The target was a bacterial 1,4-dihydroxy-2-naphthoyl-CoA hydrolase, with the sequence: MTGRPLPWTGPFQDLLGYAGRVEADGAVVLELDVGERHVNQYGVAHGGITLTLLDAAGGLAALVAADAPERVATISMATNFVRGVMPGRVRAVGRVEHMGGTVAHTRMELFDAGGRLLAEAQGAYRLFRRRDAGDGGSPAP

The starting binder was an antibody Fv, with these heavy and light chains: VH: QVQLQQSGTELVMPGASVKMSCKASGYSFTNSVIHWVKQRPGQGLEWIGSILVRYGLTSHNEKFKGKATLTVDESSSTAYMQLSSLTSEDSAVYFCSRRDTVGNDEEYWGQGTSVTVSS VL: DIVLTQSPAILSVSPGERVSFSCRASQNVNIHLHWYQQRTNESPRLIIKYANELASGIPSRFSGSGSGTDFTLSINSVESEDIADYYCQQIFSSSFTFGGGTKLELK

Folding the sequences together gives this model.
Amino acid sequence: MTGRPLPWTGPFQDLLGYAGRVEADGAVVLELDVGERHVNQYGVAHGGITLTLLDAAGGLAALVAADAPERVATISMATNFVRGVMPGRVRAVGRVEHMGGTVAHTRMELFDAGGRLLAEAQGAYRLFRRRDAGDGGSPAP
Amino acid sequence: QVQLQQSGTELVMPGASVKMSCKASGYSFTNSVIHWVKQRPGQGLEWIGSILVRYGLTSHNEKFKGKATLTVDESSSTAYMQLSSLTSEDSAVYFCSRRDTVGNDEEYWGQGTSVTVSS
Amino acid sequence: DIVLTQSPAILSVSPGERVSFSCRASQNVNIHLHWYQQRTNESPRLIIKYANELASGIPSRFSGSGSGTDFTLSINSVESEDIADYYCQQIFSSSFTFGGGTKLELK
């Protein structure tokens, strides 16, 4: 596993059990062992698990890429659920496609361990920088 | 049609390094996972590692961390594996395989690169 | 590491017979199990993906079944071209493993 570990992002991360790192080029990689606690009545991961991994990957990619970042908040995501996510190891990747002054635009993809695409998304994230601290925005995702 | 052409046979000395190639044609190289597999004479298959081409993301069998380095060159649609600090245990045929990440999960294998480490 | 145990080591059959290959995983791998064929002096070829999906270009006489820890590859009528070694592989974790293989031979 290459890249540096990402900091702990809160108890929701602990609840789901994913961990992450940032690669040298700024891509964020999150990994999760999808298990019993993540599945619906059909034995497939709940769509919310997929959305959470994609959103976290996109938001963290925006955070890592921002100059002097304080936090980020999700503005929007558009997600395509390509295949059902069966129990097993999955990997979400997030990358900034365009960094604006106050909004980062990201692309995120979810793969199984073998590299099969499971889902993809595009996202937009509001940036809050230390220089901009003082007036509030939405909280980080 | 997808083809994977691997580099030729290597006869090398112990302690040296070797870098072999796996050139893909026919499909989008970016939407690929490249796997590397070792097979010693008369033995089964052993997974070395893989690289998700779009992001350059690698996974390794723990046994091969530090032994095998996986890279890609998107401009030439070529994956590389470098083996370092060669010993007789590294004498084997090394296969690459390609699976697409988005399509029908089509998988293609190269013909293998034979590496012989001799003293 | 997840250990895959294939049995038997050798299957000897006559042409036209049905044959089954067994692969047992040391832990639950859900559907993340592939089957490969390797003829003598050839590269491996994917036969079955994700436990039961027939790979592109593979004859319909091949099928796969199972989930969790017990998996089966079947050939419903063996042909001479099917003489090969057969390997299962798990891709459930980030550390893939192959089974030890089963050799199919004709009587």

Residues are numbered sequentially along each chain, not by an antibody convention. Every structure and every judgement of binding described here came from computation rather than experiment.

The site combined a strand surface with neighbouring loops. On the strands, target V29, V93 and F111 formed a hydrophobic patch bordered by the charged E23, R91, R95 and E109, and CDR-H2 lay across it. CDR-H3 and the light chain gathered around the target segment from D112 to L117, while CDR-L1 and CDR-L3 held the stretch from target M86 to R89. The starting design served as the first baseline, and each round was compared with the best design up to that point.

## Round 1: CDR-H2, CDR-L2 and CDR-L3

Heavy L57Y and S59T, together with light Y50L and F96R, produced a large predicted loss and were discarded. The variant could not be placed reliably, so only the former contacts offered clues. Heavy L57 had rested against target E23 and V29, and heavy S59 had hydrogen-bonded to target R91. Leucine could not reproduce the hydrogen bond from light Y50 to target D112, and arginine brought a charge where light F96 had covered target A113 and G114. Any of these changes might have contributed.

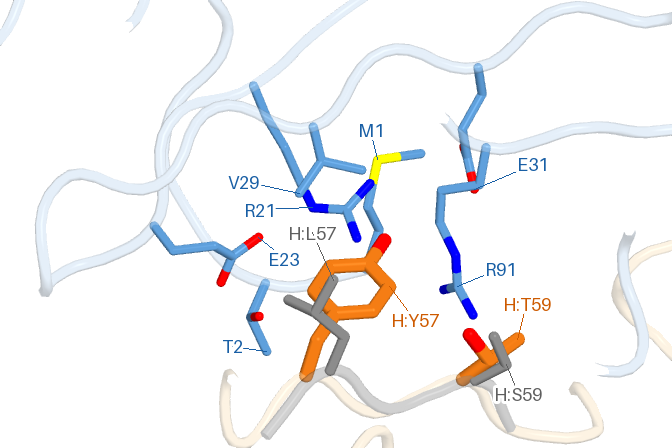
Heavy L57Y and S59T are overlaid on the baseline pose, with old side chains in gray, new ones in orange and target residues, including E23, V29 and R91, in blue. In every panel, a dashed line is a polar contact in that particular model; some don't hold up in repeat predictions, and the text doesn't count them.

## Round 2: Heavy position 54

The single change heavy R54K gave a predicted gain and entered the baseline. Lysine kept the salt bridge that arginine had made with target E109, although it also lay near the like charge of target R107. Its smaller charged group may have fitted this edge of the patch more easily, but the contacts did not explain the gain.

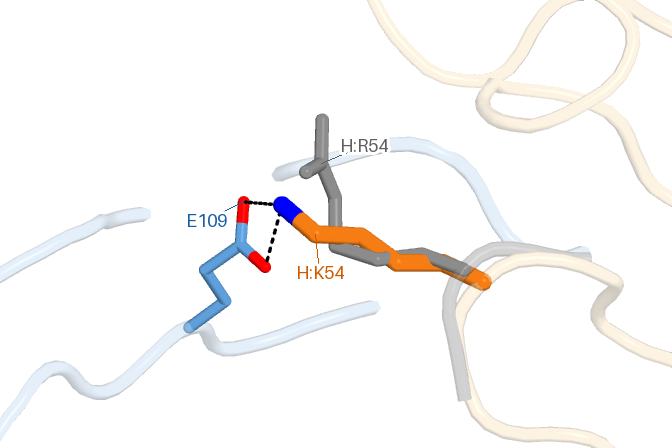
Heavy R54K is shown beside target E109.

## Round 3: CDR-H2, CDR-L1 and CDR-L3

Combining heavy K54T with light N30K and F92W led to a large predicted loss, and the baseline stood. No dependable pose emerged. Threonine lacked the charge needed for the salt bridge to target E109. Light N30 had lain against target M86 and P87, while light F92 had covered target P87 and G88 and paired its backbone with that of target R89. A longer or bulkier side chain could have disturbed this close fit, though the effects were not separable.

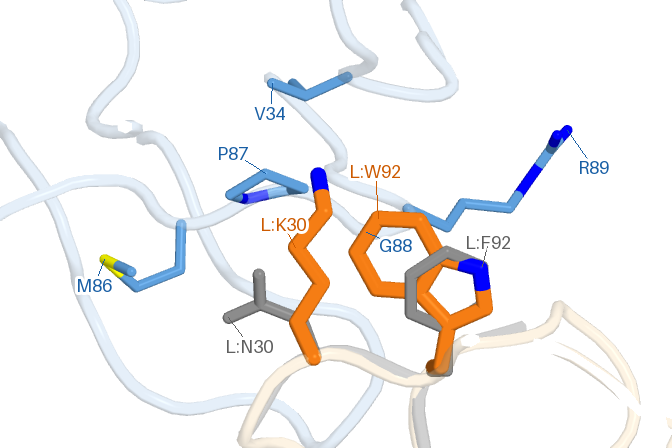
Light F92W and N30K are superimposed on the baseline pose near target M86, P87, G88 and R89.

## Round 4: CDR-H1, CDR-L1 and CDR-L3

Heavy V33E, light H32N and light S93E also ended in a large predicted loss and were dropped. The variant's placement was uncertain. In the baseline, heavy V33 sat against target G115, where a glutamate might have been buried without a partner. Light H32 had hydrogen-bonded to the backbone of target P87, which the shorter asparagine might not reach. Light S93 had only grazed target R89 and A113.

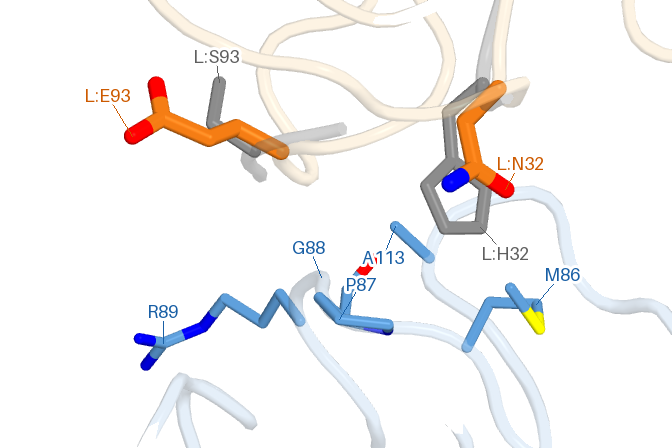
Light H32N and S93E are laid onto the baseline pose beside target P87, R89 and A113.

## Round 5: Heavy positions 55, 103 and 105

For heavy Y55Q, G103T and D105A, the result was a large predicted loss, and none was retained. With no trustworthy complex to inspect, the explanation was an inference from what had been removed. Heavy Y55 had spread its ring over target V93, R95 and F111 and hydrogen-bonded to E109, a combination glutamine would struggle to match. Alanine could not keep the salt bridge from heavy D105 to target R116, and threonine may have constrained the backbone through which heavy G103 had bonded to target R83.

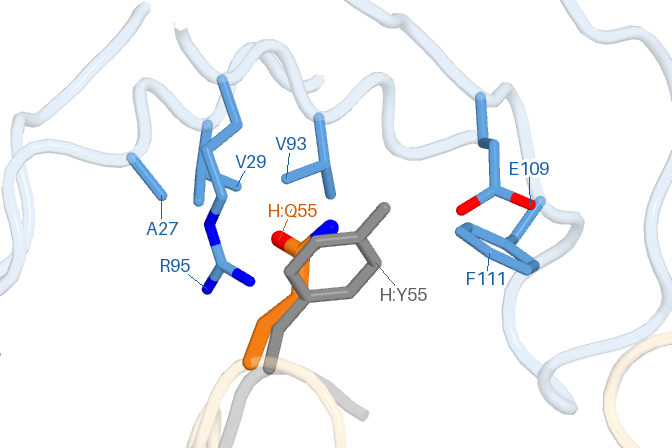
Heavy Y55Q is overlaid on the baseline pose among target V93, R95, E109 and F111.

## Round 6: CDR-H2, CDR-H3 and CDR-L1

Heavy Y55R, G103L and D105E, joined by light H32F, were rejected after a large predicted loss. The pose was again unresolved. Arginine at heavy 55 would have brought a positive charge towards target R95, and heavy 103 once more lost the flexibility of glycine. Phenylalanine had no polar group to replace the hydrogen bond from light H32 to target P87. Heavy D105E preserved the charge facing target R116, but its own effect could not be read in this company.

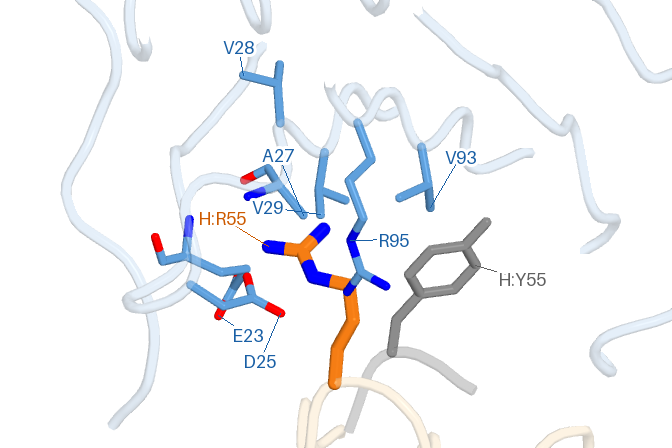
Heavy Y55R is placed on the baseline pose near target E23, D25, V93 and R95.

## Round 7: CDR-H2, CDR-H3 and CDR-L3

Heavy L57K and G103D with light F92I brought a large predicted loss, leaving the baseline unchanged. The variant had no convincing placement. Lysine put a charge where leucine had touched target V29, and any attraction to nearby target E23 did not rescue the combination. Aspartate might likewise have paired with target R83, but at the cost of the glycine. Isoleucine removed the flat ring that had lain over target P87 and G88.

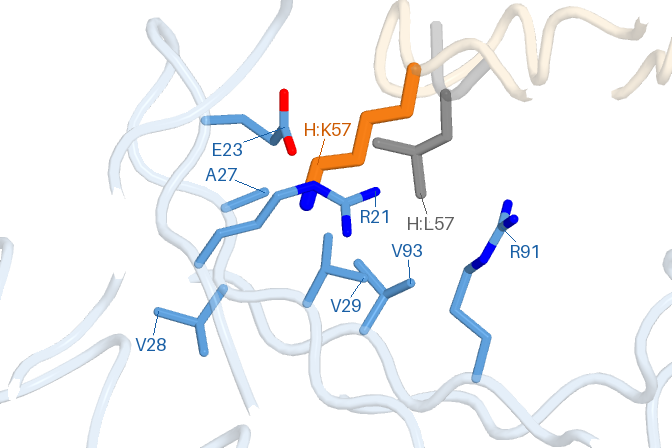
Heavy L57K is superimposed on the baseline pose beside target E23, V29, R91 and V93.

## Round 8: Heavy positions 57 and 101, light positions 50 and 93

Heavy L57K recurred alongside heavy T101V, light Y50W and light S93H, and the predicted loss was large. The set yielded no reliable structure and was discarded. Tryptophan lacked the hydroxyl of light Y50, which had bonded to target D112, and might have crowded target R116. Heavy T101 had bonded to target L117 through its backbone, which valine could in principle preserve, and light S93 had been peripheral. The repeated lysine was a suspect, but had not been tested alone.

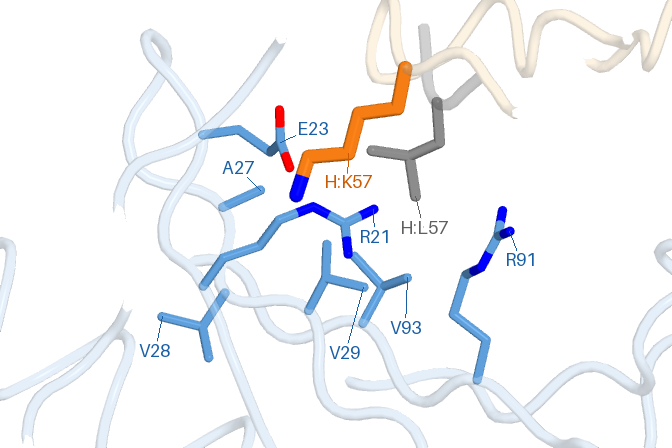
Heavy L57K from this variant is laid onto the baseline pose near target R21, E23, V29 and R91.

## Round 9: Heavy positions 52, 101, 102 and 104

Together, heavy L52I, T101Y, V102R and N104D yielded a predicted gain, and all were carried forward. Heavy R102 kept the contact that valine had made with target L117 and added salt bridges to target E109 and E120. Heavy Y101 settled against target F111 and L117, giving up the threonine's contact with G115 and its backbone bond to L117. Heavy I52 still touched target F111, and heavy 104 had no persistent contact before or after.

Elsewhere, heavy H35 gained a hydrogen bond to the backbone of target G114, and heavy L57 exchanged its contact with target E23 for one with R91. The new charge pairing and aromatic packing were plausible sources of the gain, although no change was isolated.

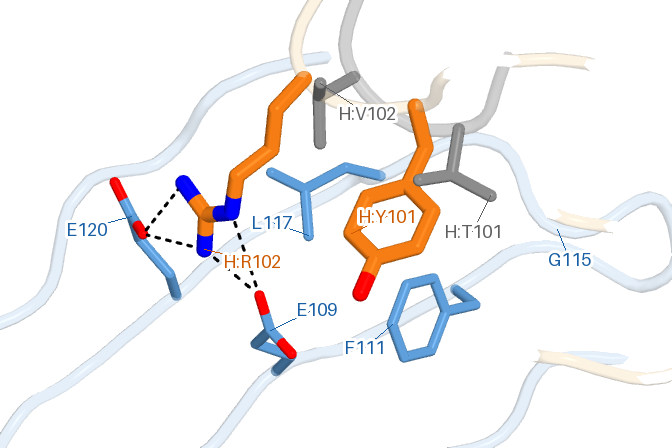
Heavy T101Y and V102R are shown with target E109, F111, G115, L117 and E120.

## Round 10: CDR-H2, CDR-H3 and CDR-L2

Heavy L57G, heavy Y101F and light Y50Q incurred a large predicted loss and were not kept. No pose could be assigned with confidence. Glycine removed the side chain that had met target V29 and R91, while glutamine removed the ring lying against target D112 and R116. Phenylalanine could presumably still have covered target F111 and L117, making it chemically the mildest of the changes.

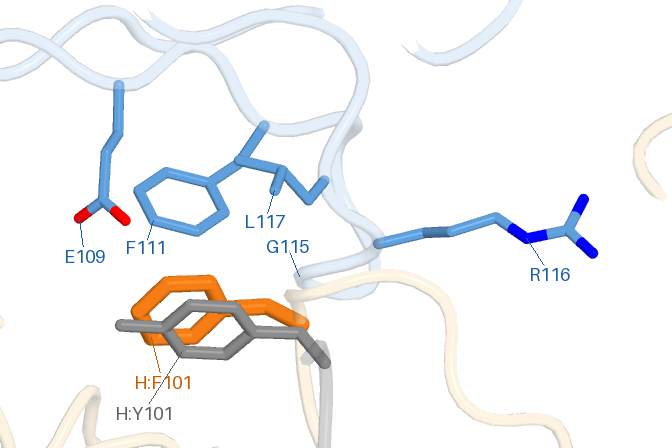
Heavy Y101F is overlaid on the baseline pose beside target F111, G115 and L117.

## Round 11: Light position 96

Light F96T alone left predicted binding essentially level, and the baseline kept its phenylalanine. The ring had rested on target A113 and G114, whereas threonine made no lasting contact. Light I91 now packed against target G114, perhaps compensating. An aromatic residue at light 96 therefore appeared dispensable.

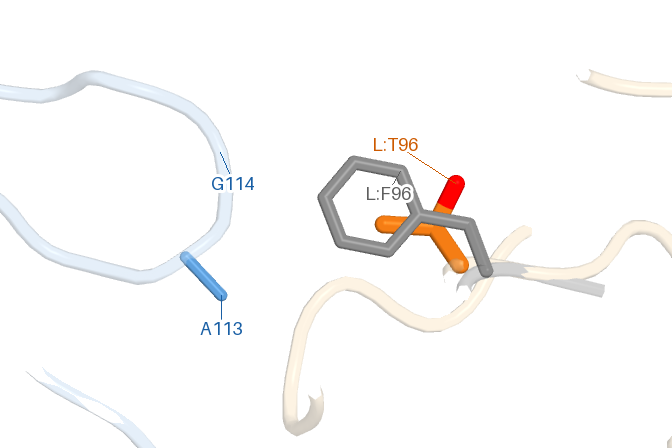
Light F96T is shown next to target A113 and G114.

## Round 12: Heavy position 55, light positions 30 and 91

With heavy Y55G, light N30R and light I91L, the design suffered a large predicted loss, and the baseline held. The complex could not be modelled confidently. Glycine stripped away the ring and hydroxyl that had engaged target V93, R95, F111 and E109, a likely but unproven cause. Light N30 had adjoined target M86 and P87, while light I91 had only brushed target D112, A113 and G114.

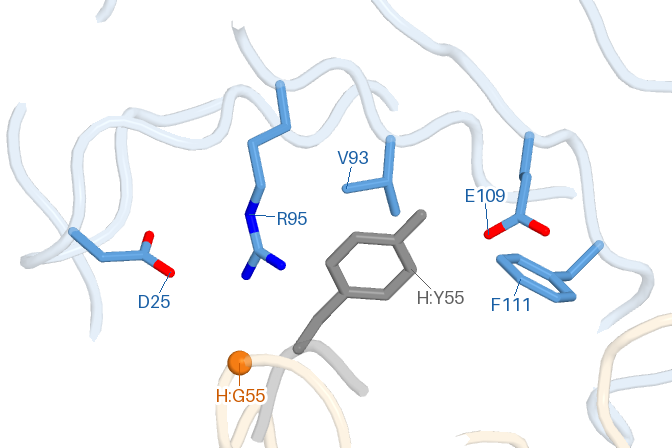
Heavy Y55G is placed on the baseline pose among target V93, R95, E109 and F111.

## Round 13: Heavy position 57

On its own, heavy L57R caused a large predicted loss and was rejected. Leucine had lain against target V29 and R91, and this one replacement left the binder without a credible pose. Repulsion from target R91 was possible, but variants carrying tyrosine or glycine here had fared poorly too, as had those with lysine, albeit among other changes. The broader inference was that this spot suited a medium-sized aliphatic side chain.

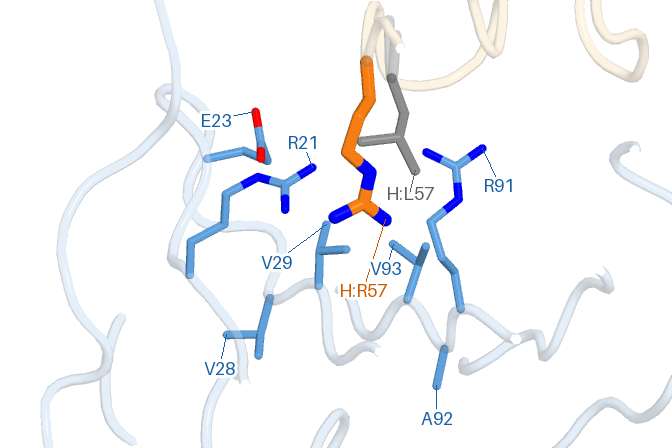
Heavy L57R is superimposed on the baseline pose near target E23, V29, R91 and V93.

## Round 14: CDR-H2 and CDR-L3

Heavy I52W with light I91L and F96L produced a predicted gain and became the baseline. Where isoleucine had touched only target F111, the broad tryptophan ring spanned target R91, F111 and G115. Light L91 turned a glancing approach into packing on target G114, and light L96 retained the contact with target A113.

Nearby, the backbone of heavy T58 gained a hydrogen bond to target R91, and heavy L57 traded that arginine for target E23 and V93. Fuller coverage of the hydrophobic patch may have accounted for the gain, but the light-chain changes could have shared in it.

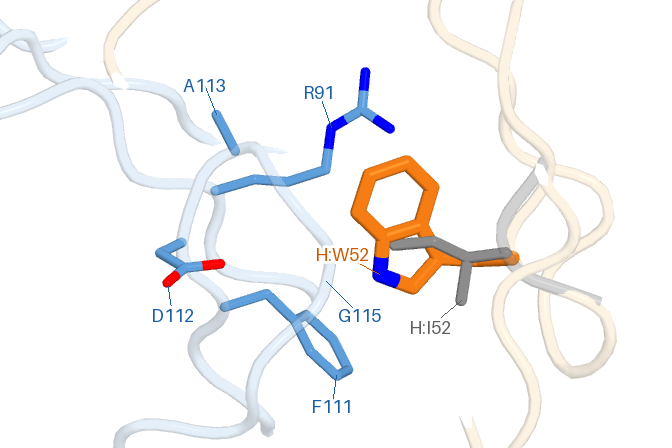
Heavy I52W is shown with target R91, F111 and G115.

## Round 15: Heavy position 55, light positions 50 and 96

Heavy Y55L, light Y50W and light L96M resulted in a large predicted loss and were set aside. The variant's pose was unreliable. Leucine remained hydrophobic but offered neither an aromatic face for target V93, R95 and F111 nor a hydrogen bond to E109. Tryptophan may have upset the fit of light 50 against target D112 and R116, and the effect of methionine beside target A113 could not be distinguished.

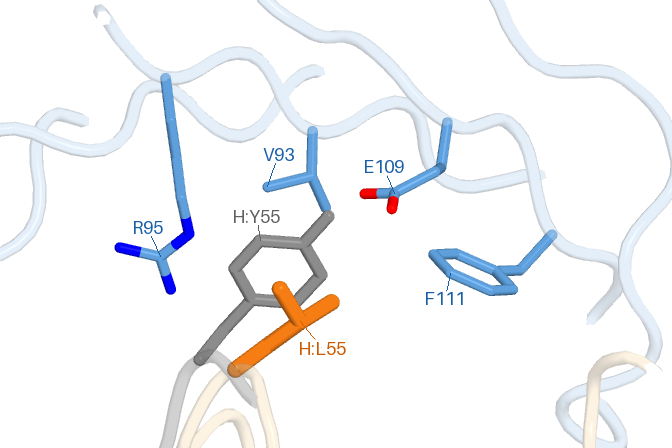
Heavy Y55L is shown beside target V93, R95, E109 and F111.

## The resulting design and the preferences of the site

The best design was that of round 14, a large predicted gain over the start. It carried heavy L52W, R54K, T101Y, V102R and N104D, with light I91L and F96L.

Its sequence was: VH: QVQLQQSGTELVMPGASVKMSCKASGYSFTNSVIHWVKQRPGQGLEWIGSIWVKYGLTSHNEKFKGKATLTVDESSSTAYMQLSSLTSEDSAVYFCSRRDYRGDDEEYWGQGTSVTVSS VL: DIVLTQSPAILSVSPGERVSFSCRASQNVNIHLHWYQQRTNESPRLIIKYANELASGIPSRFSGSGSGTDFTLSINSVESEDIADYYCQQLFSSSLTFGGGTKLELK

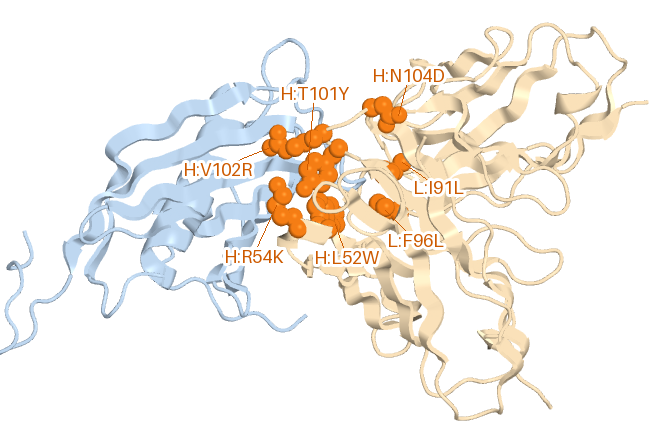
The whole final complex is shown with the target in pale blue, the binder in pale orange and side chains that differ from the start as orange spheres.

The predictions favored aromatic residues around target F111, namely tryptophan at heavy 52 and tyrosines at heavy 55 and 101, with leucine at heavy 57 over target V29 and V93. Complementary charges bordered this core: heavy K54 and R102 faced target E109, heavy R102 also reached target E120, and heavy D105 and light E53 met target R116. The favored designs also kept light Y50 bonded to target D112, and light H32 and F92 along target P87 to R89. Compact hydrophobic residues at heavy 33 and light 91 and 96 sufficed against target A113 to G115, with light 96 tolerating some variety.

The clearest thing to avoid was arginine at heavy 57, which produced a large predicted loss by itself. The predictions also disfavored every variant that replaced heavy Y55 or G103, or light N30, H32, Y50 or F92. Those replacements always came with other changes, so the evidence supported preserving these residues without showing that each was essential.